# Reading a nanobody interface, one side chain at a time

The target is preprotein translocase SecA from Echinimonadaceae, possibly a single domain of it.

Target sequence: MKINLCPCGSNLKTKDCCAAIHLSAKLARHPEQLMRARYTAHATKNVAFILASWHPSTRPEDSAAIQQWNDECTWLALNVAQSRKLGSKGLVEFVALYRQGGQLKQHHEVANFKFEKGQWWYVDRTD

Starting nanobody, numbered sequentially along the chain: DVQLVESGGGLVQPGGSLRLSCAASESISGLKILAWYRQGPGEQRELVAVILSNGQIFYADSVKGRFTISRDNAKNMVYLLMSNLRPEDTAVYYCNRSPDSPWGQGTQVTVSS

This is the structural model for those sequences.
Amino acid sequence: MKINLCPCGSNLKTKDCCAAIHLSAKLARHPEQLMRARYTAHATKNVAFILASWHPSTRPEDSAAIQQWNDECTWLALNVAQSRKLGSKGLVEFVALYRQGGQLKQHHEVANFKFEKGQWWYVDRTD
Amino acid sequence: DVQLVESGGGLVQPGGSLRLSCAASESISGLKILAWYRQGPGEQRELVAVILSNGQIFYADSVKGRFTISRDNAKNMVYLLMSNLRPEDTAVYYCNRSPDSPWGQGTQVTVSS
């Protein structure tokens, strides 16, 4: 029987990894963990978590574009190239591989995170 | 700052094989993402094959089952073994670690009878 491992590539069961963070974002103790949870939220079309983990200062006003992108893509893999935590600031560089319209595609991002009000938040991208 | 230099291209008949090489200027053992891209005449550059440091490999549908990506960390090399080549595989082939990194000169593969 195949073990249901987390889509984020941690080799943990989803319930012990990203799904737990979807229920309580405070369980992400490192910005990398939040980034993995946001990837898994895209892969499982959990738009509510994507918005809820977005820092209010940069959060988009509506979810239509996010919903459409999630509907059009099949997510294949996540590779975290680097992750750093410096005090209340975090940086995660990653590549997400996906298929859209039959084509293999790559989303590369250097993502900024901030620790505020007892939890990590996604802020924006630097590239 | 890792430099990646492509080689091994050439003229080959349909159904033939080639092995492309990508030589790195520094150790690749710490590089988490290595990929081959190609750009055909008048086309946009497209992702062909990806190898991740955790061993995962992904191919474009158009080359799956015909191309094999590999890496040799001891030699600082990335390879693309291309088999059963078709005219539509004609392109300049590039290796890179991300689309935002500087591109090399590439290596021309031409499949023609």
């Amino acid at each position: 029987m195949k073990i249901n491992l987390c889509p984020c590539g941690s080799n943990l069961k989803t319930k012990d990894c990203c799904a737990a963070i979807h229920l309580s974002a405070k369980l992400a103790r490192h910005p990398e963990q939040l980034m993995r949870a946001r990837y898994t939220a895209h892969a499982t079309k959990n738009v509510a978590f994507i918005l809820a983990s977005w820092h209010p200062s940069t959060r988009p006003e509506d979810s239509a574009a996010i919903q459409q992108w999630n509907d059009e893509c099949t997510w294949l893999a996540l590779n975290v190239a680097q992750s750093r935590k410096l005090g209340s600031k975090g940086l995660v560089e990653f590549v997400a591989l996906y298929r859209q319209g039959g084509q293999l595609k790559q989303h590369h991002e250097v993502a900024n995170f901030k620790f505020e009000k007892g939890q990590w938040w996604y802020v924006d991208r630097t590239d | 700052d890792v430099q990646l230099v492509e080689s091994g291209g050439g003229l080959v008949q349909p159904g033939g094989s080639l092995r492309l090489s990508c030589a790195a200027s520094e150790s690749i053992s710490g590089l988490k993402i290595l990929a081959w891209y190609r750009q055909g005449p008048g086309e946009q550059r497209e992702l062909v094959a990806v190898i991740l440091s955790n061993g995962q490999i992904f191919y474009a549908d158009s080359v799956k089952g015909r191309f094999t990506i590999s890496r040799d960390n001891a030699k600082n090399m990335v390879y693309l073994l291309m088999s059963n080549l078709r005219p539509e595989d004609t392109a300049v082939y590039y290796c890179n670690r991300s689309p935002d990194s500087p591109w090399g000169q590439g290596t021309q593969v031409t499949v023609s009878s």

Every structure here is predicted, and every effect on binding comes from comparing computed interfaces, with nothing measured in the laboratory.

## Along CDR2

The binder's Gln56 only grazes target Ala77. Is it true that Gln56Val would leave predicted binding unaffected? No, it drops sharply, and we keep the starting design. The variant cannot be placed reliably on the target. Valine is nonpolar and branches close to the backbone, which may disturb the loop, but so faint a contact does not explain so large a loss.

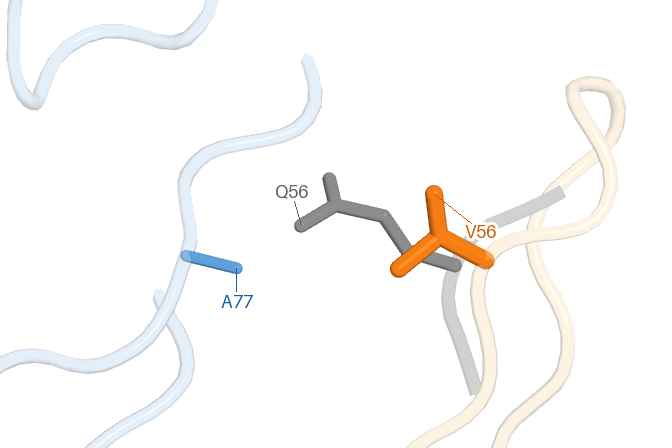
Gln56Val near target Ala77, with the variant laid onto the earlier design's pose, the old side chain gray, the new one orange and the target blue. In every panel, a dashed line is a polar contact in that particular model; only those that persist from model to model count as bonds in the text.

Binder Leu52 makes no consistent contact with the target. Could you say whether Leu52Ser is a favourable change? It is predicted to be unfavourable, so leucine stays. No dependable binding arrangement emerges with serine. Perhaps leucine's nonpolar bulk supports neighbouring binder residues in a way that a small polar group cannot.

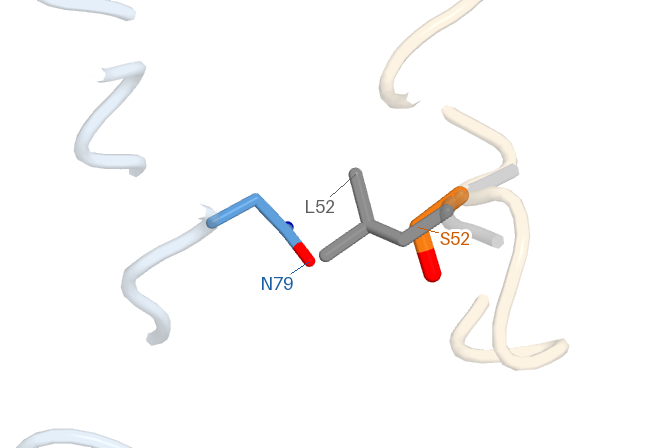
Leu52Ser, shown with target Asn79.

Binder Tyr59 brushes target Arg99 and Leu104. True or false: Tyr59Phe would cost some binding? False; predicted binding is retained, though without a gain the substitution is not adopted. Phe59 hydrogen-bonds to Arg99 through the backbone, which suggests that the tyrosine hydroxyl is dispensable.

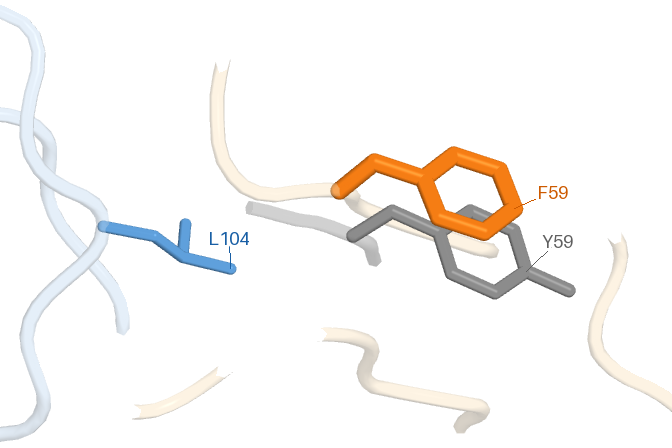
Tyr59Phe, shown with target Leu104.

Binder Ser53 has no regular partner on the target. If we swap in Ser53Gly, does the binder hold on any differently? Not really; the predicted hold is much the same, and we keep serine. Glycine finds no lasting contact either, so this side chain probably contributes little.

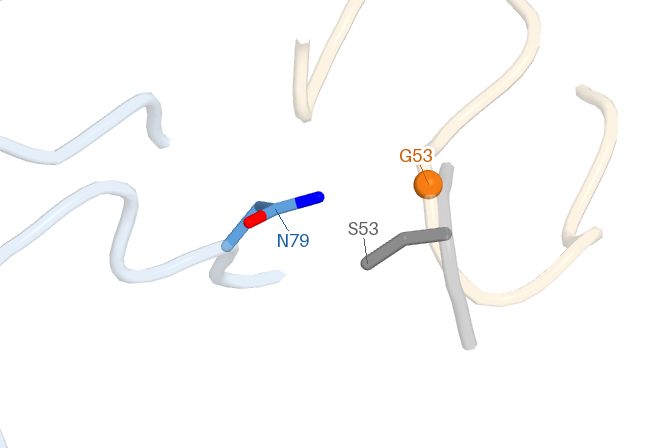
Ser53Gly, with target Asn79 in view.

Binder Phe58 rests against target Leu76, Ala77, Leu97 and Leu104. Would Phe58Met strengthen the grip? No, the modelled grip weakens, and the variant has no clear placement on the target. Methionine is hydrophobic too, but its flexible chain probably covers this patch less well than a broad, rigid ring.

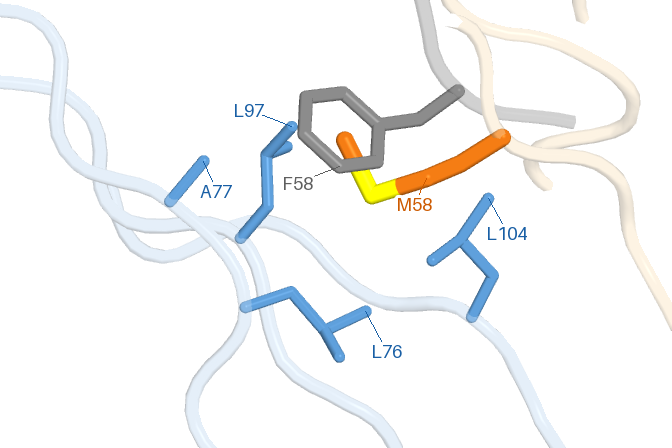
Phe58Met among target Leu76, Ala77, Leu97 and Leu104.

Phe58 therefore remains on that nonpolar patch. Is it true that Phe58Gly would leave binding unaffected? No, predicted binding falls, and the starting design is still the best design so far. The variant's position on the target is uncertain. Removing the side chain presumably leaves the target's leucines uncovered and may also loosen the binder's backbone.

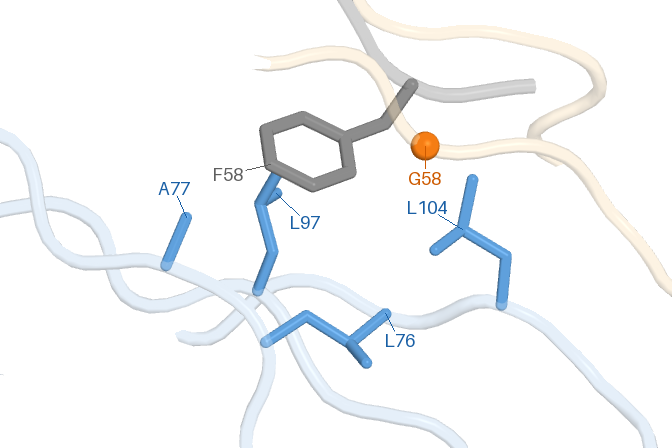
Phe58Gly, shown with target Leu76, Ala77, Leu97 and Leu104.

## CDR1 and neighbouring CDR2

In CDR1, binder Ile33 lies against target Asn79 and Val95. Would you call Ile33Leu a favourable change? Yes, predicted binding improves, and this becomes the best design so far. Leu33 keeps the Asn79 contact but, in this model, gives up Val95. Elsewhere, the binder's framework Tyr37 settles against target Gln106, while binder Asp100 comes near the similarly negative target Glu93. Moving the branch point away from the backbone may let the surfaces seat better, although these mixed changes offer no simple explanation.

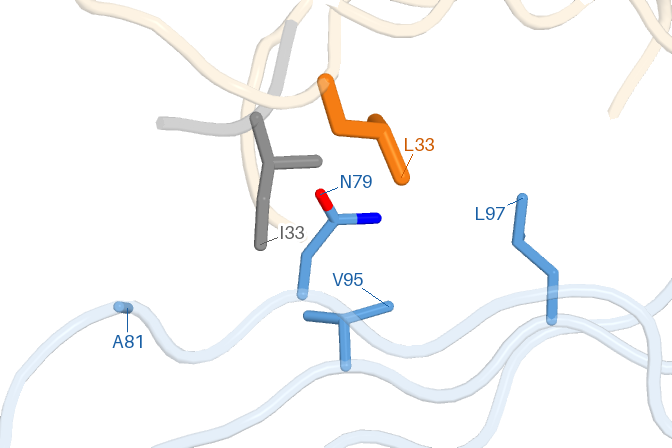
Ile33Leu among target Asn79, Ala81, Val95 and Leu97.

With Leu33 in place, binder Phe58 covers target Leu76, Leu97 and Leu104. True or false: Phe58Asn would cost some binding? True, and the predicted loss is large, so phenylalanine stays. No trustworthy bound arrangement appears. A polar amide is probably a poor partner for leucine side chains, which offer it no hydrogen bonds in exchange for the water it would shed.

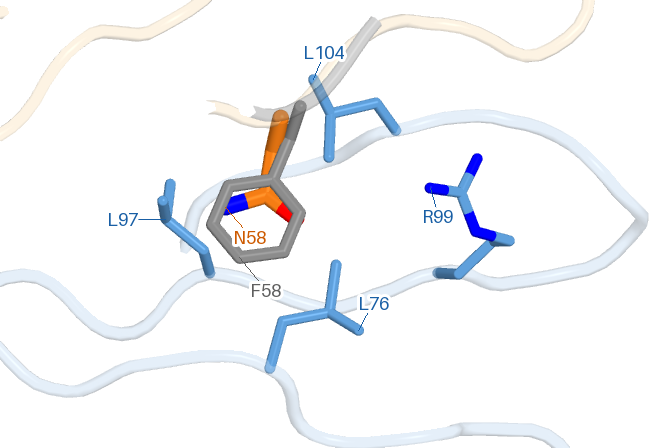
Phe58Asn, shown with target Leu76, Leu97, Arg99 and Leu104.

Binder Lys32 leans on target Asn79. If we swap in Lys32Thr, does the hold change? Yes, the binder is predicted to hold less well, and the substitution is dropped. Yet Thr32 forms a hydrogen bond to Asn79, and binder Asp100 is no longer close to target Glu93. Both look helpful, so the contacts do not explain the loss. Threonine's branching near the backbone may suit this loop poorly.

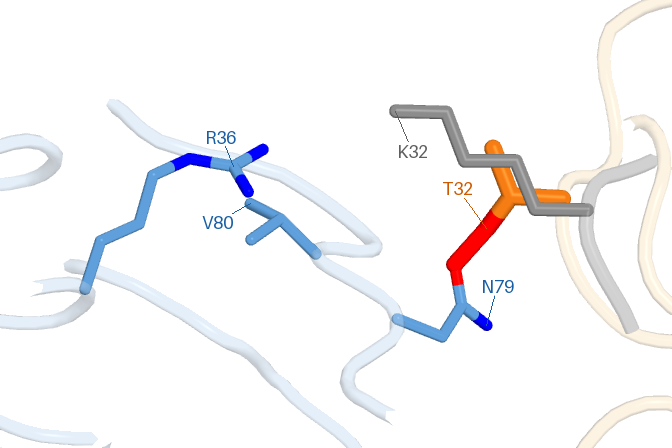
Lys32Thr, shown with target Arg36, Asn79 and Val80.

In the best design so far, binder Leu52 lightly touches target Ala77 and Leu97. Would Leu52Thr strengthen the grip? No, the computed grip is far weaker, and leucine is retained. Thr52 merely skims target Asn79. Binder Lys32 gains a contact with target Ala81, but the binder's Leu33, Tyr37 and Asp61 lose their packing against target Asn79, Gln106 and Gly102, respectively. Together with the serine trial, this suggests that leucine's bulk helps position other parts of the interface.

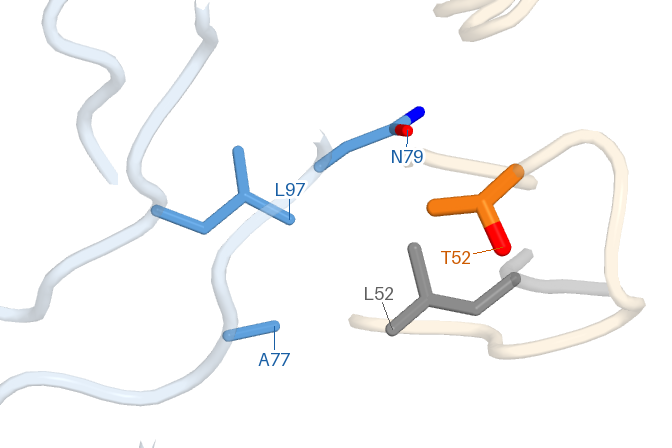
Leu52Thr, shown with target Ala77, Asn79 and Leu97.

## The CDR3 loop

Binder Pro99 sits against target Gln106. Is it true that Pro99Ala would leave binding unaffected? Yes, predicted binding is essentially unchanged, and we continue with proline. Ala99 only just reaches Gln106, and binder Leu33 loses its packing with target Asn79. The proline ring seems to be needed neither for its contact nor for its rigidity.

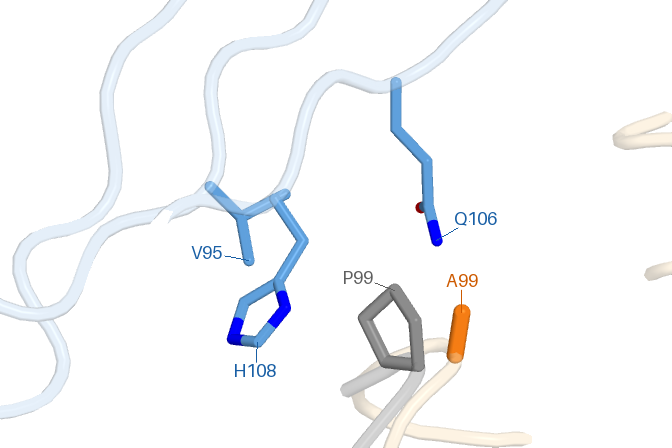
Pro99Ala, shown with target Val95, Gln106 and His108.

Next door, binder Ser98 makes only glancing contact with target His108. Could you say whether Ser98His is favourable? Yes, it is predicted to be, and it joins Ile33Leu in the best design so far. His98 presses against both Val95 and His108 of the target. The larger, flat imidazole ring probably fills space that serine is too short to reach.

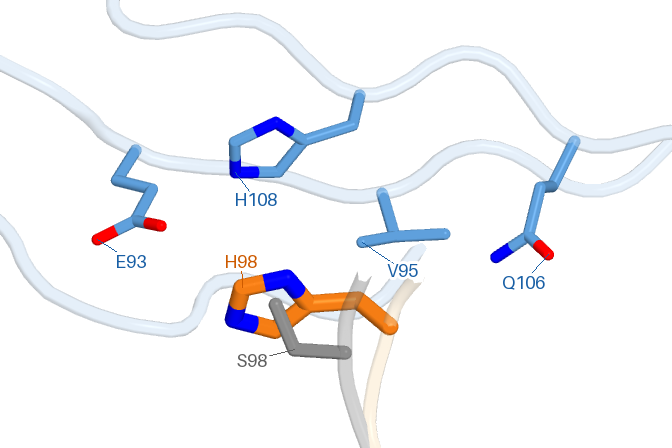
Ser98His among target Glu93, Val95, Gln106 and His108.

## CDR2 and CDR1 against the target's strands

In this updated design, binder Phe58 lies across target Leu76, Ala77, Leu97 and Leu104. True or false: with Leu33 and His98 present, Phe58Gly would cost binding? True; predicted binding falls steeply, and the substitution is rejected again. The variant has no reliable seat on the target. The gains in the other loops apparently cannot replace the ring's hydrophobic contact.

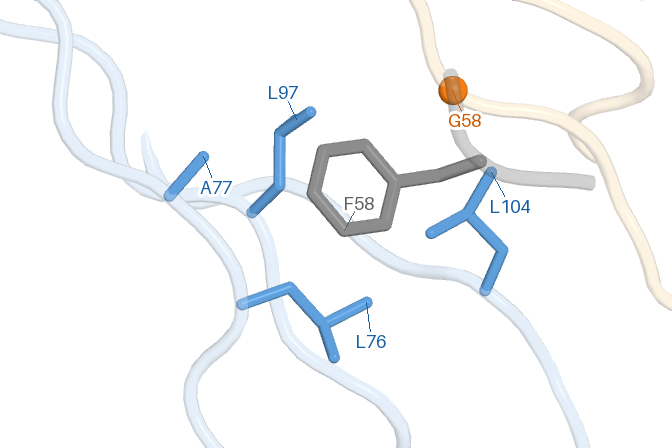
Phe58Gly, with target Leu76, Ala77, Leu97 and Leu104 drawn.

Binder Tyr59 now makes a backbone hydrogen bond to target Arg99. If we swap in Tyr59Phe here, does the binder hold on any differently? Not really; the modelled hold is as before, and tyrosine stays. Phe59 makes the same bond, as we might expect of an interaction that does not use the ring's hydroxyl.

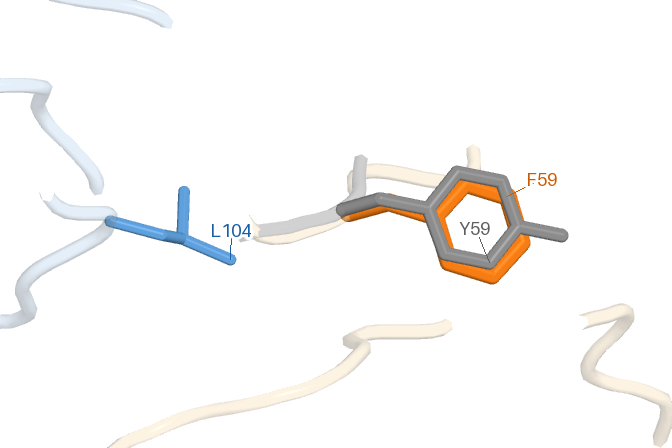
Tyr59Phe, with target Leu104 drawn.

Binder Leu33 now nestles against target Asn79 and Leu97. Would Leu33His strengthen the grip? No, predicted binding stays roughly where it is, so we keep leucine. His33 instead contacts target Val95 and Gln106 and hydrogen-bonds to the latter, apparently an even trade. Unlike isoleucine, both leucine and histidine are unbranched at the first side-chain carbon, which may be what this position prefers.

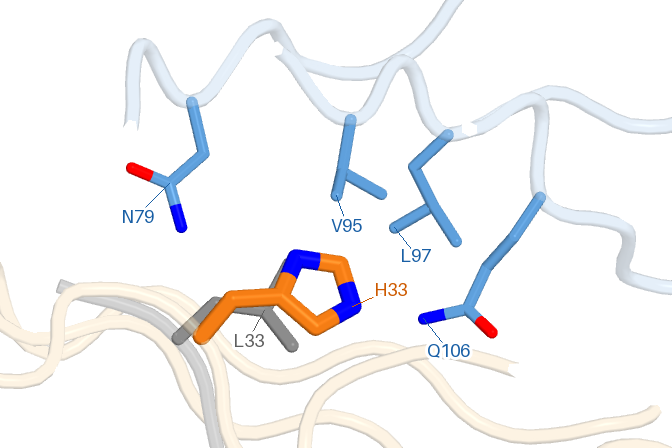
Leu33His among target Asn79, Val95, Leu97 and Gln106.

Binder Val50 abuts target Leu97. Is it true that Val50Ile, just one carbon larger, would leave binding unaffected? No, predicted binding drops greatly, and valine remains. Ile50 reaches target Leu104 as well as Leu97, and binder Lys32 gains a backbone hydrogen bond to target Asn79. These added contacts do not account for the result. One possibility is that the extra carbon crowds a space that valine already fills.

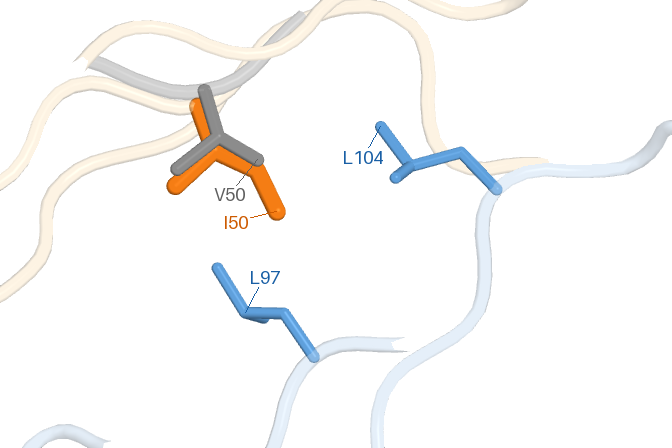
Val50Ile, shown with target Leu97 and Leu104.

In the best design so far, binder Lys32 lies near target Arg36, another positive side chain. Would you call Lys32Gly a favourable change? Yes, the predicted gain is large, and the substitution is kept. Gly32 only brushes target Asn79, while binder His98 gains a hydrogen bond to target His108. Relief of charge repulsion may contribute, but threonine also removes the charge and fares worse than lysine, albeit in a design without His98. Glycine's small size or backbone freedom may therefore matter too.

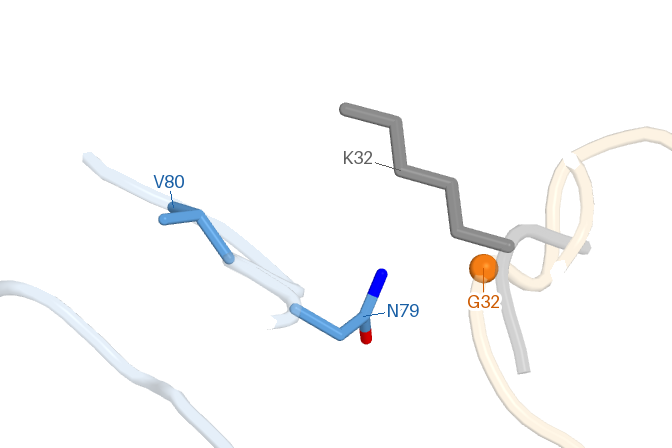
Lys32Gly, shown with target Asn79 and Val80.

## The whole interface

The best design overall carries Lys32Gly + Ile33Leu + Ser98His. It is predicted to bind far better than the starting nanobody, and its interface is modelled with confidence.

Final sequence: DVQLVESGGGLVQPGGSLRLSCAASESISGLGLLAWYRQGPGEQRELVAVILSNGQIFYADSVKGRFTISRDNAKNMVYLLMSNLRPEDTAVYYCNRHPDSPWGQGTQVTVSS

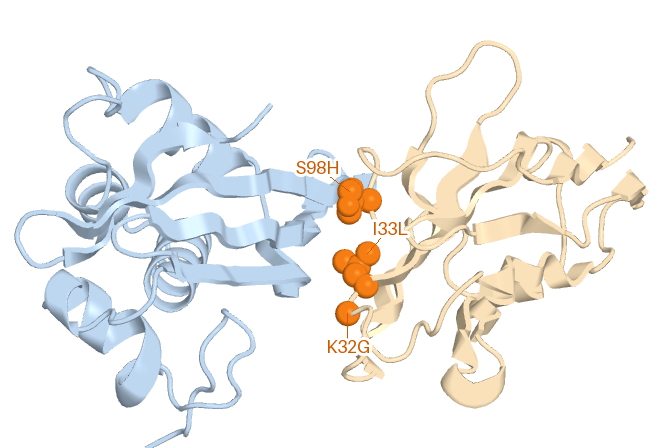
The final complex, with the target pale blue, the binder pale orange and the side chains that differ from the start as orange spheres.

What, then, does this target want from a binder? The predictions favour an aromatic ring at binder position 58, covering target Leu76, Ala77, Leu97 and Leu104, with a compact valine at 50 against Leu97. They favour leucine at 52, despite its sparse contacts, and glycine at 32. At 33, leucine meets target Asn79 and Val95, and histidine does about as well where it is tried. At 98, histidine supplies packing against target Val95 and His108, along with a hydrogen bond to His108.

Around these, binder Leu47 lies along target Leu104, Lys105 and Gln106, and binder Asp61 forms a salt bridge with target Arg99. The binder's Tyr37 and Asp100 hydrogen-bond to target Gln106 and His108, respectively. No trial varies these binder residues, so their importance is inferred from the models alone. Ser53Gly, Tyr59Phe and Pro99Ala are each tolerated, without benefit.

The predictions disfavour methionine, asparagine or glycine at binder position 58, small polar residues at 52, isoleucine at 50, valine at 56 and threonine at 32. They also caution against judging a substitution by its new contacts alone, since an added hydrogen bond or hydrophobic contact can accompany weaker predicted binding.